The target is a glycoside hydrolase from Rhodothermales.

Target sequence: MRPMTAESATARVARLDRSLRSDAPNWIGIPYRWGGTTRRGIDCSAFVRQFVDQNLGIALPRTTASQRYEGVHIDRSELQAGDLVFFRRRGVRHVGVYLSDGEFIHASSSRGVTISNLSSSYWDRHYWMSRRILSEPSGRMPTPRSTARRDSSGVRG

Starting minibinder sequence: DDFEKLEKIANKVEDKLEELAKKIKGSKKKRNRLKRLLKKHDSKEVVKLLKEHGITVTEKEVKGLFKFYEGPEMPYSMADYIDELAAQQ

The two are predicted to dock like this:
Amino acid sequence: MRPMTAESATARVARLDRSLRSDAPNWIGIPYRWGGTTRRGIDCSAFVRQFVDQNLGIALPRTTASQRYEGVHIDRSELQAGDLVFFRRRGVRHVGVYLSDGEFIHASSSRGVTISNLSSSYWDRHYWMSRRILSEPSGRMPTPRSTARRDSSGVRG
Amino acid sequence: DDFEKLEKIANKVEDKLEELAKKIKGSKKKRNRLKRLLKKHDSKEVVKLLKEHGITVTEKEVKGLFKFYEGPEMPYSMADYIDELAAQQ
């Protein structure tokens, strides 16, 4: 019996964080557009859906409202790479993908696709909830194809 | 500090906009006028529209709302907010 089980799980989370961050430059700067689904303009849930599909191989529903019910609840203190983080202010929902060290990647109206921190004023004050969407029937991370860059339907590559 | 001050002002005006949204429920024309005025940052006409429905705000407060939404950390625009209010009705 190998004594590496807990260390292996920690290594998998760290590897996922690095994988997500290695893909992030392909998305950073894509402008925000309400209802948008393309690299010419994308909204928060469309970005999360596409980013998660590409990097984790998980199909998410289109809207933030539906994405909020995916996976299982995770306390903010237990966030790990790949978890979804949700925000709500005055009925408007927002979603991003957690990385590490309080950082998450998302599409925001003010900056397009960017990395922000949960400790920042807006995000800290309006943090709502988090969901873990990785299932662990075997404890395995997504296949290498999930780290692929743009898909064939993307704008220019 | 500046974020907290602006958000306090924005919340006050947003409470008034929500009151307006309830009063104009069912009027796409009035909702589109509100969205247009907000996009144009027409603080005087926003004040006037609210006053037409018995809701009082100052022009200074409305300008504070605009400044809040121009901040670097906003996940959505004022137009998105108005559309969300309509969808919740």

Everything said here about structures and binding comes from computational prediction, not from measurement.

The first mutant changes the binder's Q to L at position 88, in helix 5, where the glutamine only grazes the target's G91. Predicted affinity is much lower than for the starting design, which serves as the template. The leucine makes no lasting contact with the target, and the loss of so faint a touch does not explain the drop.

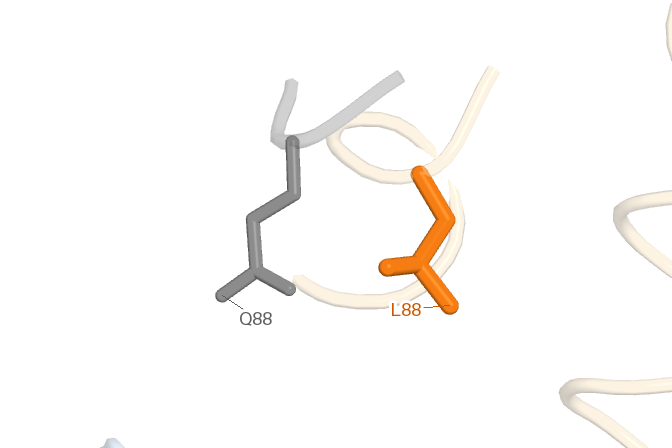
Q to L at position 88, with the old binder laid onto the new pose, the old side chain gray and the new one orange; target residues, blue in these close-ups, are too distant to be drawn here. Throughout, dashed lines are the polar contacts of just the one model drawn; the discussion ignores those that don't recur across predictions.

In helix 1, E to I at position 14 replaces a glutamate that forms salt bridges with the target's R89 and R90 and lies against R90. The mutant underperforms badly in silico. Its placement on the target is too uncertain for new contacts to be described. A hydrocarbon side chain cannot pair with arginine, so an important charge anchor has probably been lost.

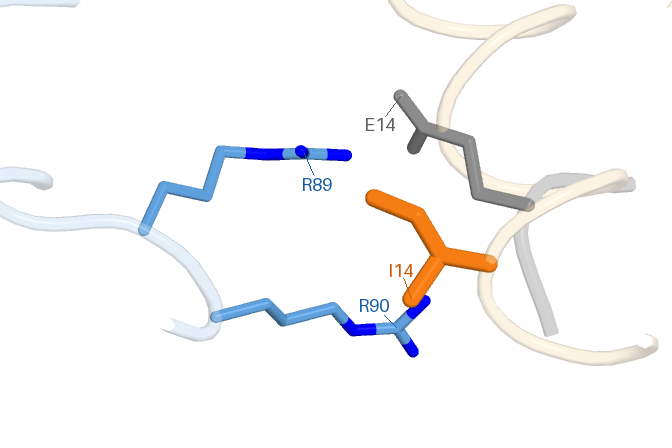
E to I at position 14, with target residues R89 and R90.

Y to K at position 81 alters a helix 5 tyrosine that hydrogen-bonds to the target's R90 and rests against it. The modelled interface deteriorates sharply. The lysine hardly reaches R90, and the binder's N11 and Y76 lose their hydrogen bonds to R90 and R89, respectively, although some contacts form elsewhere. The ring probably gives the arginine a flat surface to lean on, which a flexible, positively charged chain cannot supply.

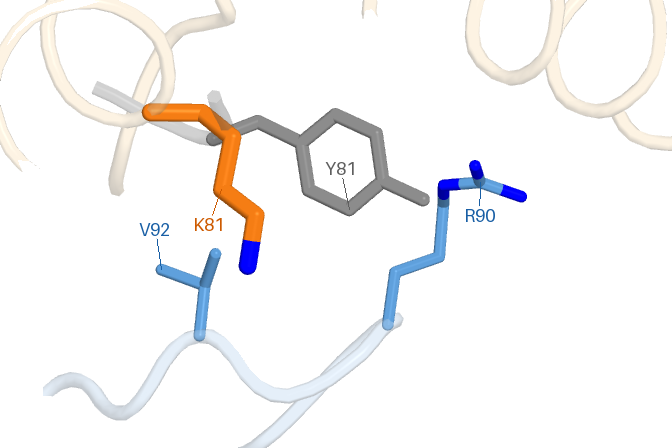
Y to K at position 81, with target residues R90 and V92.

One helical turn along, E to L at position 84 replaces a glutamate that sits against the target's G91 and V92. Predicted affinity is essentially unchanged, and the template is kept. The leucine only brushes V92, while the binder's E73 and S77 gain hydrogen bonds to the target's S116 and S109. The negative charge seems dispensable here, but hydrophobicity alone brings no benefit.

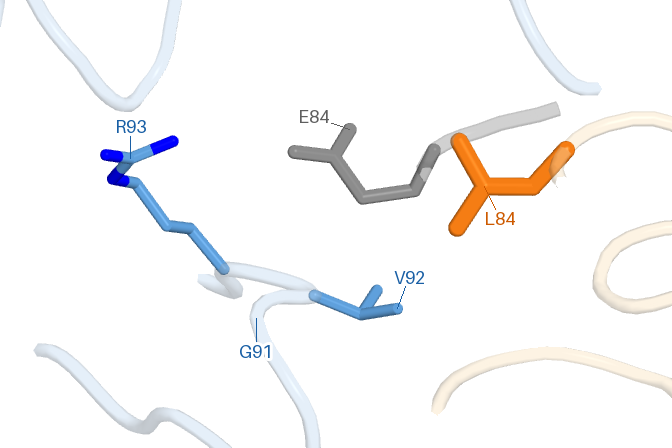
E to L at position 84, with target residues G91, V92 and R93.

Back in helix 1, the mutation is E to A at position 7. This glutamate forms salt bridges with the target's R89 and R125 and a hydrogen bond with H126. The predicted effect is strongly negative. Alanine retains only a faint contact with R89, and the binder's nearby F3 comes away from S121 and R125. The glutamate likely ties this end of the helix to the target's basic patch.

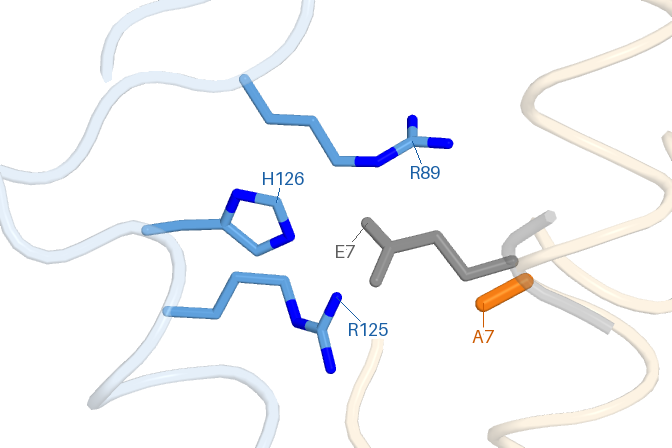
E to A at position 7, with target residues R89, R125 and H126.

E to D at position 7 shortens the same link to R89, R125 and H126 by one carbon while keeping its charge. This mutant is far inferior by the score. Aspartate still bonds to the same partners, and the only loss is the hydrogen bond from the binder's N11 to R89. The contacts explain little of so large a drop, though a shorter side chain may reach its partners only with poorer geometry.

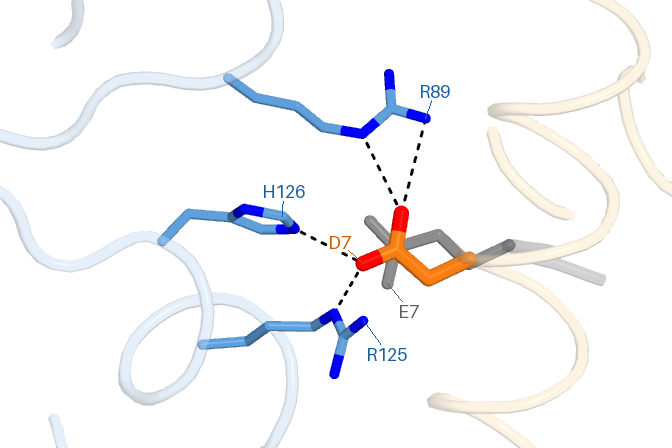
E to D at position 7, with target residues R89, R125 and H126.

M to F at position 74 falls in the binder loop between helices 4 and 5. The methionine lies against the target's Y122, and its backbone hydrogen-bonds to S110. Predicted affinity is far lower. Phenylalanine keeps these contacts, and the loop even adds backbone hydrogen bonds to the target's S108 and S109, so lost contacts are not the explanation. Perhaps a rigid ring fits less comfortably than flexible methionine.

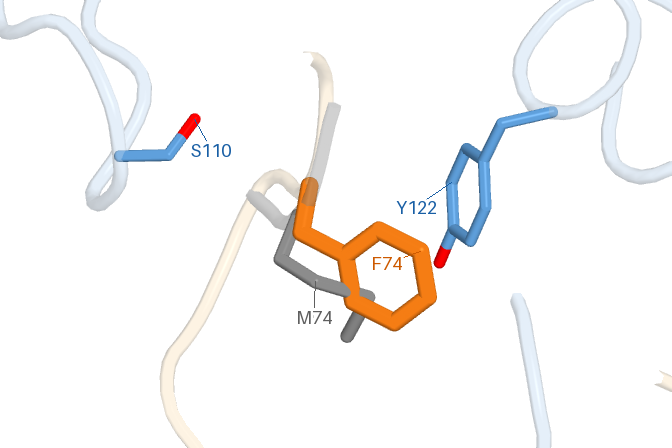
M to F at position 74, with target residues S110 and Y122.

With E to N at position 7, a neutral amide replaces the glutamate that holds the target's R89, R125 and H126. The mutant underperforms the template in silico by a wide margin. Asparagine merely skims those residues. Taken with alanine and aspartate, this suggests that the position needs both a negative charge and the full reach of glutamate.

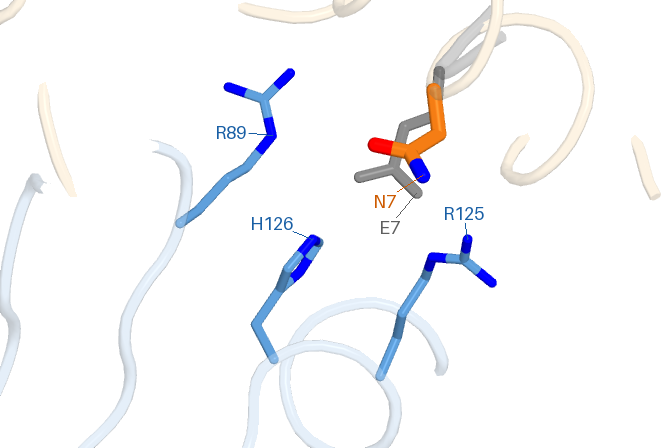
E to N at position 7, with target residues R89, R125 and H126.

D to G at position 15 removes a helix 1 side chain that forms a salt bridge with the target's R90. The modelled interface deteriorates greatly. Glycine scarcely contacts R90, and the binder's N11 also loses its hydrogen bond to that arginine. The missing charge pair is a likely cause, and glycine's flexibility may loosen the helix as well.

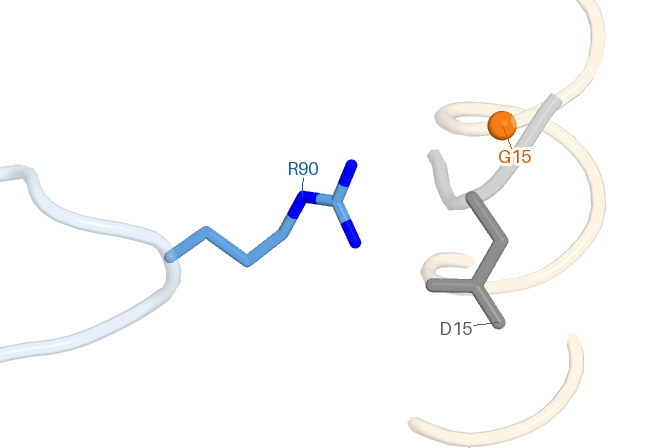
D to G at position 15, with target residue R90.

In the binder loop, Y to F at position 76 removes the hydroxyl from a tyrosine that hydrogen-bonds to the target's R89 and leans on V92. The predicted effect is neutral, so the template stays. The ring now lies against the target's H94, S109 and Y122, and neighbouring loop residues rearrange their hydrogen bonds to S110. The new packing may compensate for the lost bond to R89.

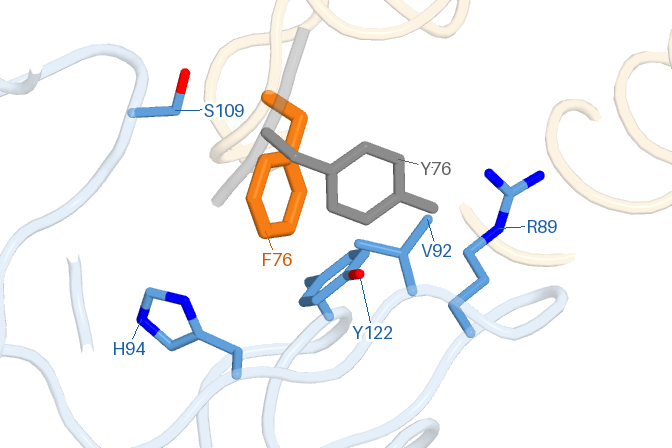
Y to F at position 76, with target residues R89, V92, H94, S109 and Y122.

Y to N at position 81 puts a small polar residue in place of the tyrosine that supports and hydrogen-bonds to the target's R90. Predicted affinity is much lower. Asparagine makes only a glancing contact with V92, and the binder's Y76 again loses its bond to R89. Since this neutral residue and lysine both fare poorly, the loss of tyrosine is a better common explanation than charge repulsion.

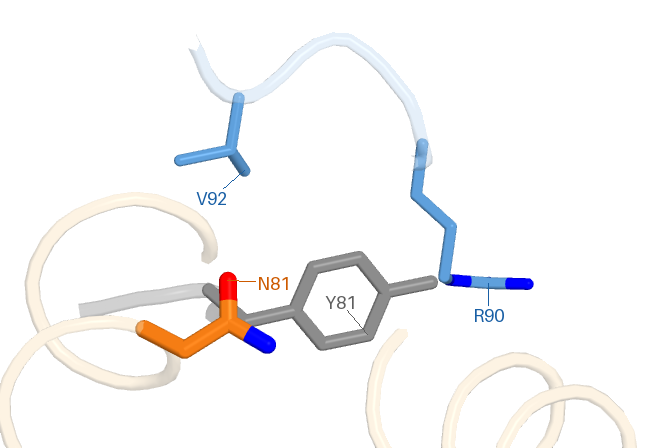
Y to N at position 81, with target residues R90 and V92.

G to M at position 71 adds a side chain to a binder loop residue that only just meets the target's S110. The mutant is superior by the score and becomes the template. Methionine itself still makes little contact with S110, but the binder's F68 now rests against the target's Y122, and the M74 backbone hydrogen-bonds to S108. The benefit is probably indirect: replacing glycine restricts the backbone and may settle the loop in a favorable shape.

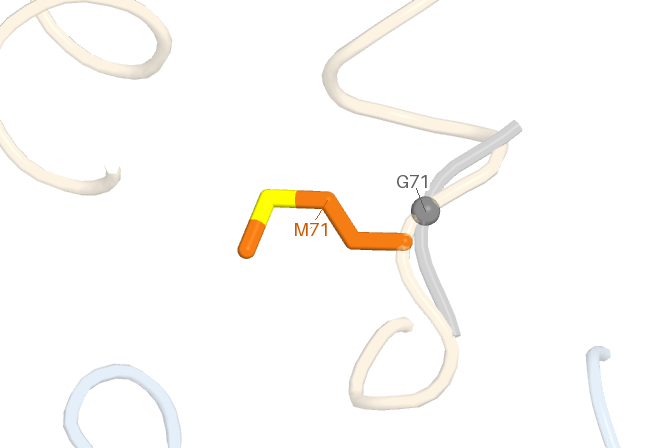
G to M at position 71, with no target residue close enough to be drawn.

On this template, D to S at position 83 changes a helix 5 aspartate that has no persistent contact with the target. The predicted effect is large and negative. Serine has no such contact either, yet the binder's D80 leaves the target's W34, and hydrogen bonds from Y81 to R90 and from E73 to S120 disappear. The aspartate may help position the helix, or contribute long-range attraction to the arginine-rich target.

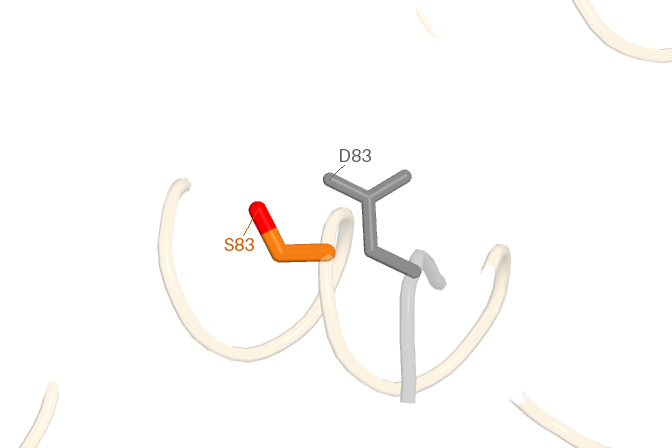
D to S at position 83, with the old binder laid onto the new pose and no target residue close enough to be drawn.

E to Y at position 84 places an aromatic ring where the glutamate meets the target's G91 and V92. The modelled interface improves, and this mutation is carried forward alongside M71. Tyrosine keeps those contacts, extends to the target's W34 and hydrogen-bonds to the G91 backbone. The binder's Y81 also gains contact with V92, and E73 bonds to W123. Since leucine made no difference here, the gain likely comes from tyrosine's broad ring and polar tip.

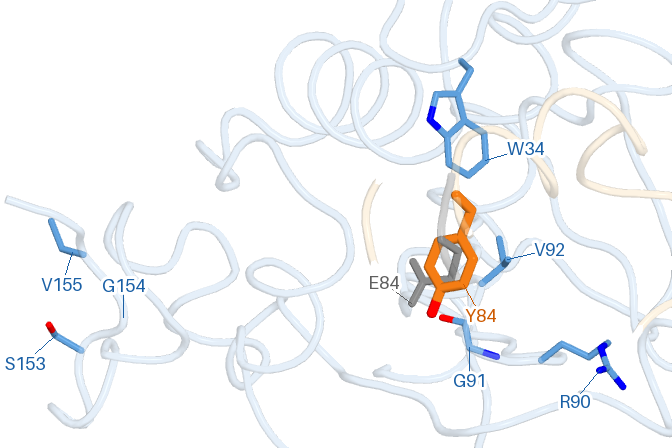
E to Y at position 84, with target residues including W34, R90, G91 and V92.

D to S at position 83 is now tested beside the new Y84, with the aspartate still making no stable contact with the target. In silico, the mutant underperforms heavily. Serine does reach the target's W34, but the binder's F68 parts from Y122 and E73 from W123. A large drop on both templates supports an indirect role for the aspartate, although the contacts do not reveal the mechanism.

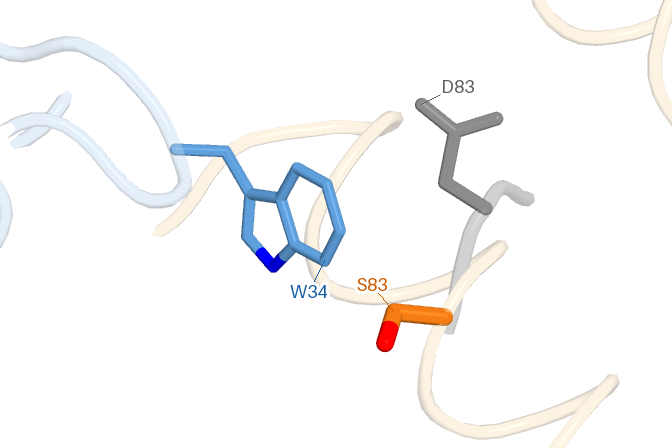
D to S at position 83, with target residue W34.

E to Q at position 73 neutralizes a binder loop glutamate that, in the current template, forms a salt bridge with the target's R111, hydrogen-bonds to S116 and W123, and lies against W123. Predicted affinity is far lower. Glutamine only grazes S110, Y122 and W123, and the binder loses the F68 contact with Y122, the M74 bond to the S110 backbone and the Y81 bond to R90. Because the two side chains are nearly the same size, the charge is probably what secures this part of the loop.

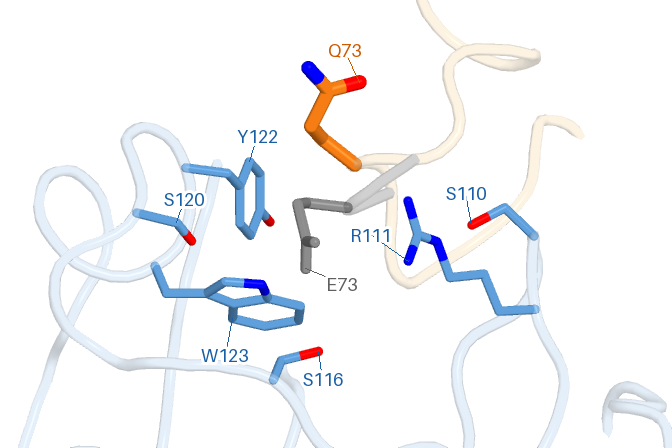
E to Q at position 73, with target residues S110, R111, S116, S120, Y122 and W123.

The best design overall combines G to M at position 71 with E to Y at position 84. It is far superior to the starting design by the score, and its interface is predicted with confidence.

Final sequence: DDFEKLEKIANKVEDKLEELAKKIKGSKKKRNRLKRLLKKHDSKEVVKLLKEHGITVTEKEVKGLFKFYEMPEMPYSMADYIDYLAAQQ

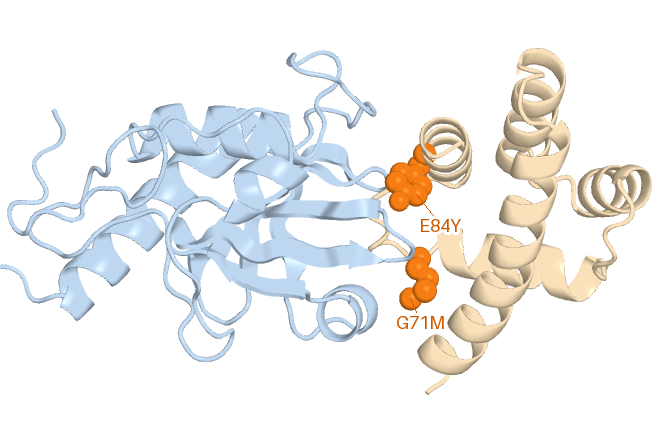
The whole final complex, with the target pale blue, the binder pale orange and the side chains that differ from the start as orange spheres.

Against this target, the predictions favor acidic side chains that meet its arginines: on the binder, a full-length glutamate at position 7 for R89 and R125, glutamate at 14 for R89 and R90, aspartate at 15 for R90, and glutamate at 73 for R111. The binder's F3, N11, E18, P75 and D80 also contribute modelled contacts, but were not varied.

In helix 5, the predictions favor tyrosine at 81 against the target's R90 and tyrosine at 84 against W34, G91 and V92. In the loop, whose backbone bonds to the target's S109 and S110, they favor methionine over glycine at 71 and over phenylalanine at 74, while 76 accepts either tyrosine or phenylalanine. They argue against neutralizing the acids that pair with arginines, shortening E7, or replacing Y81 with lysine or asparagine. They also favor keeping D83 and Q88, where the substitutions tried sharply lower predicted affinity even though these residues have little or no contact with the target.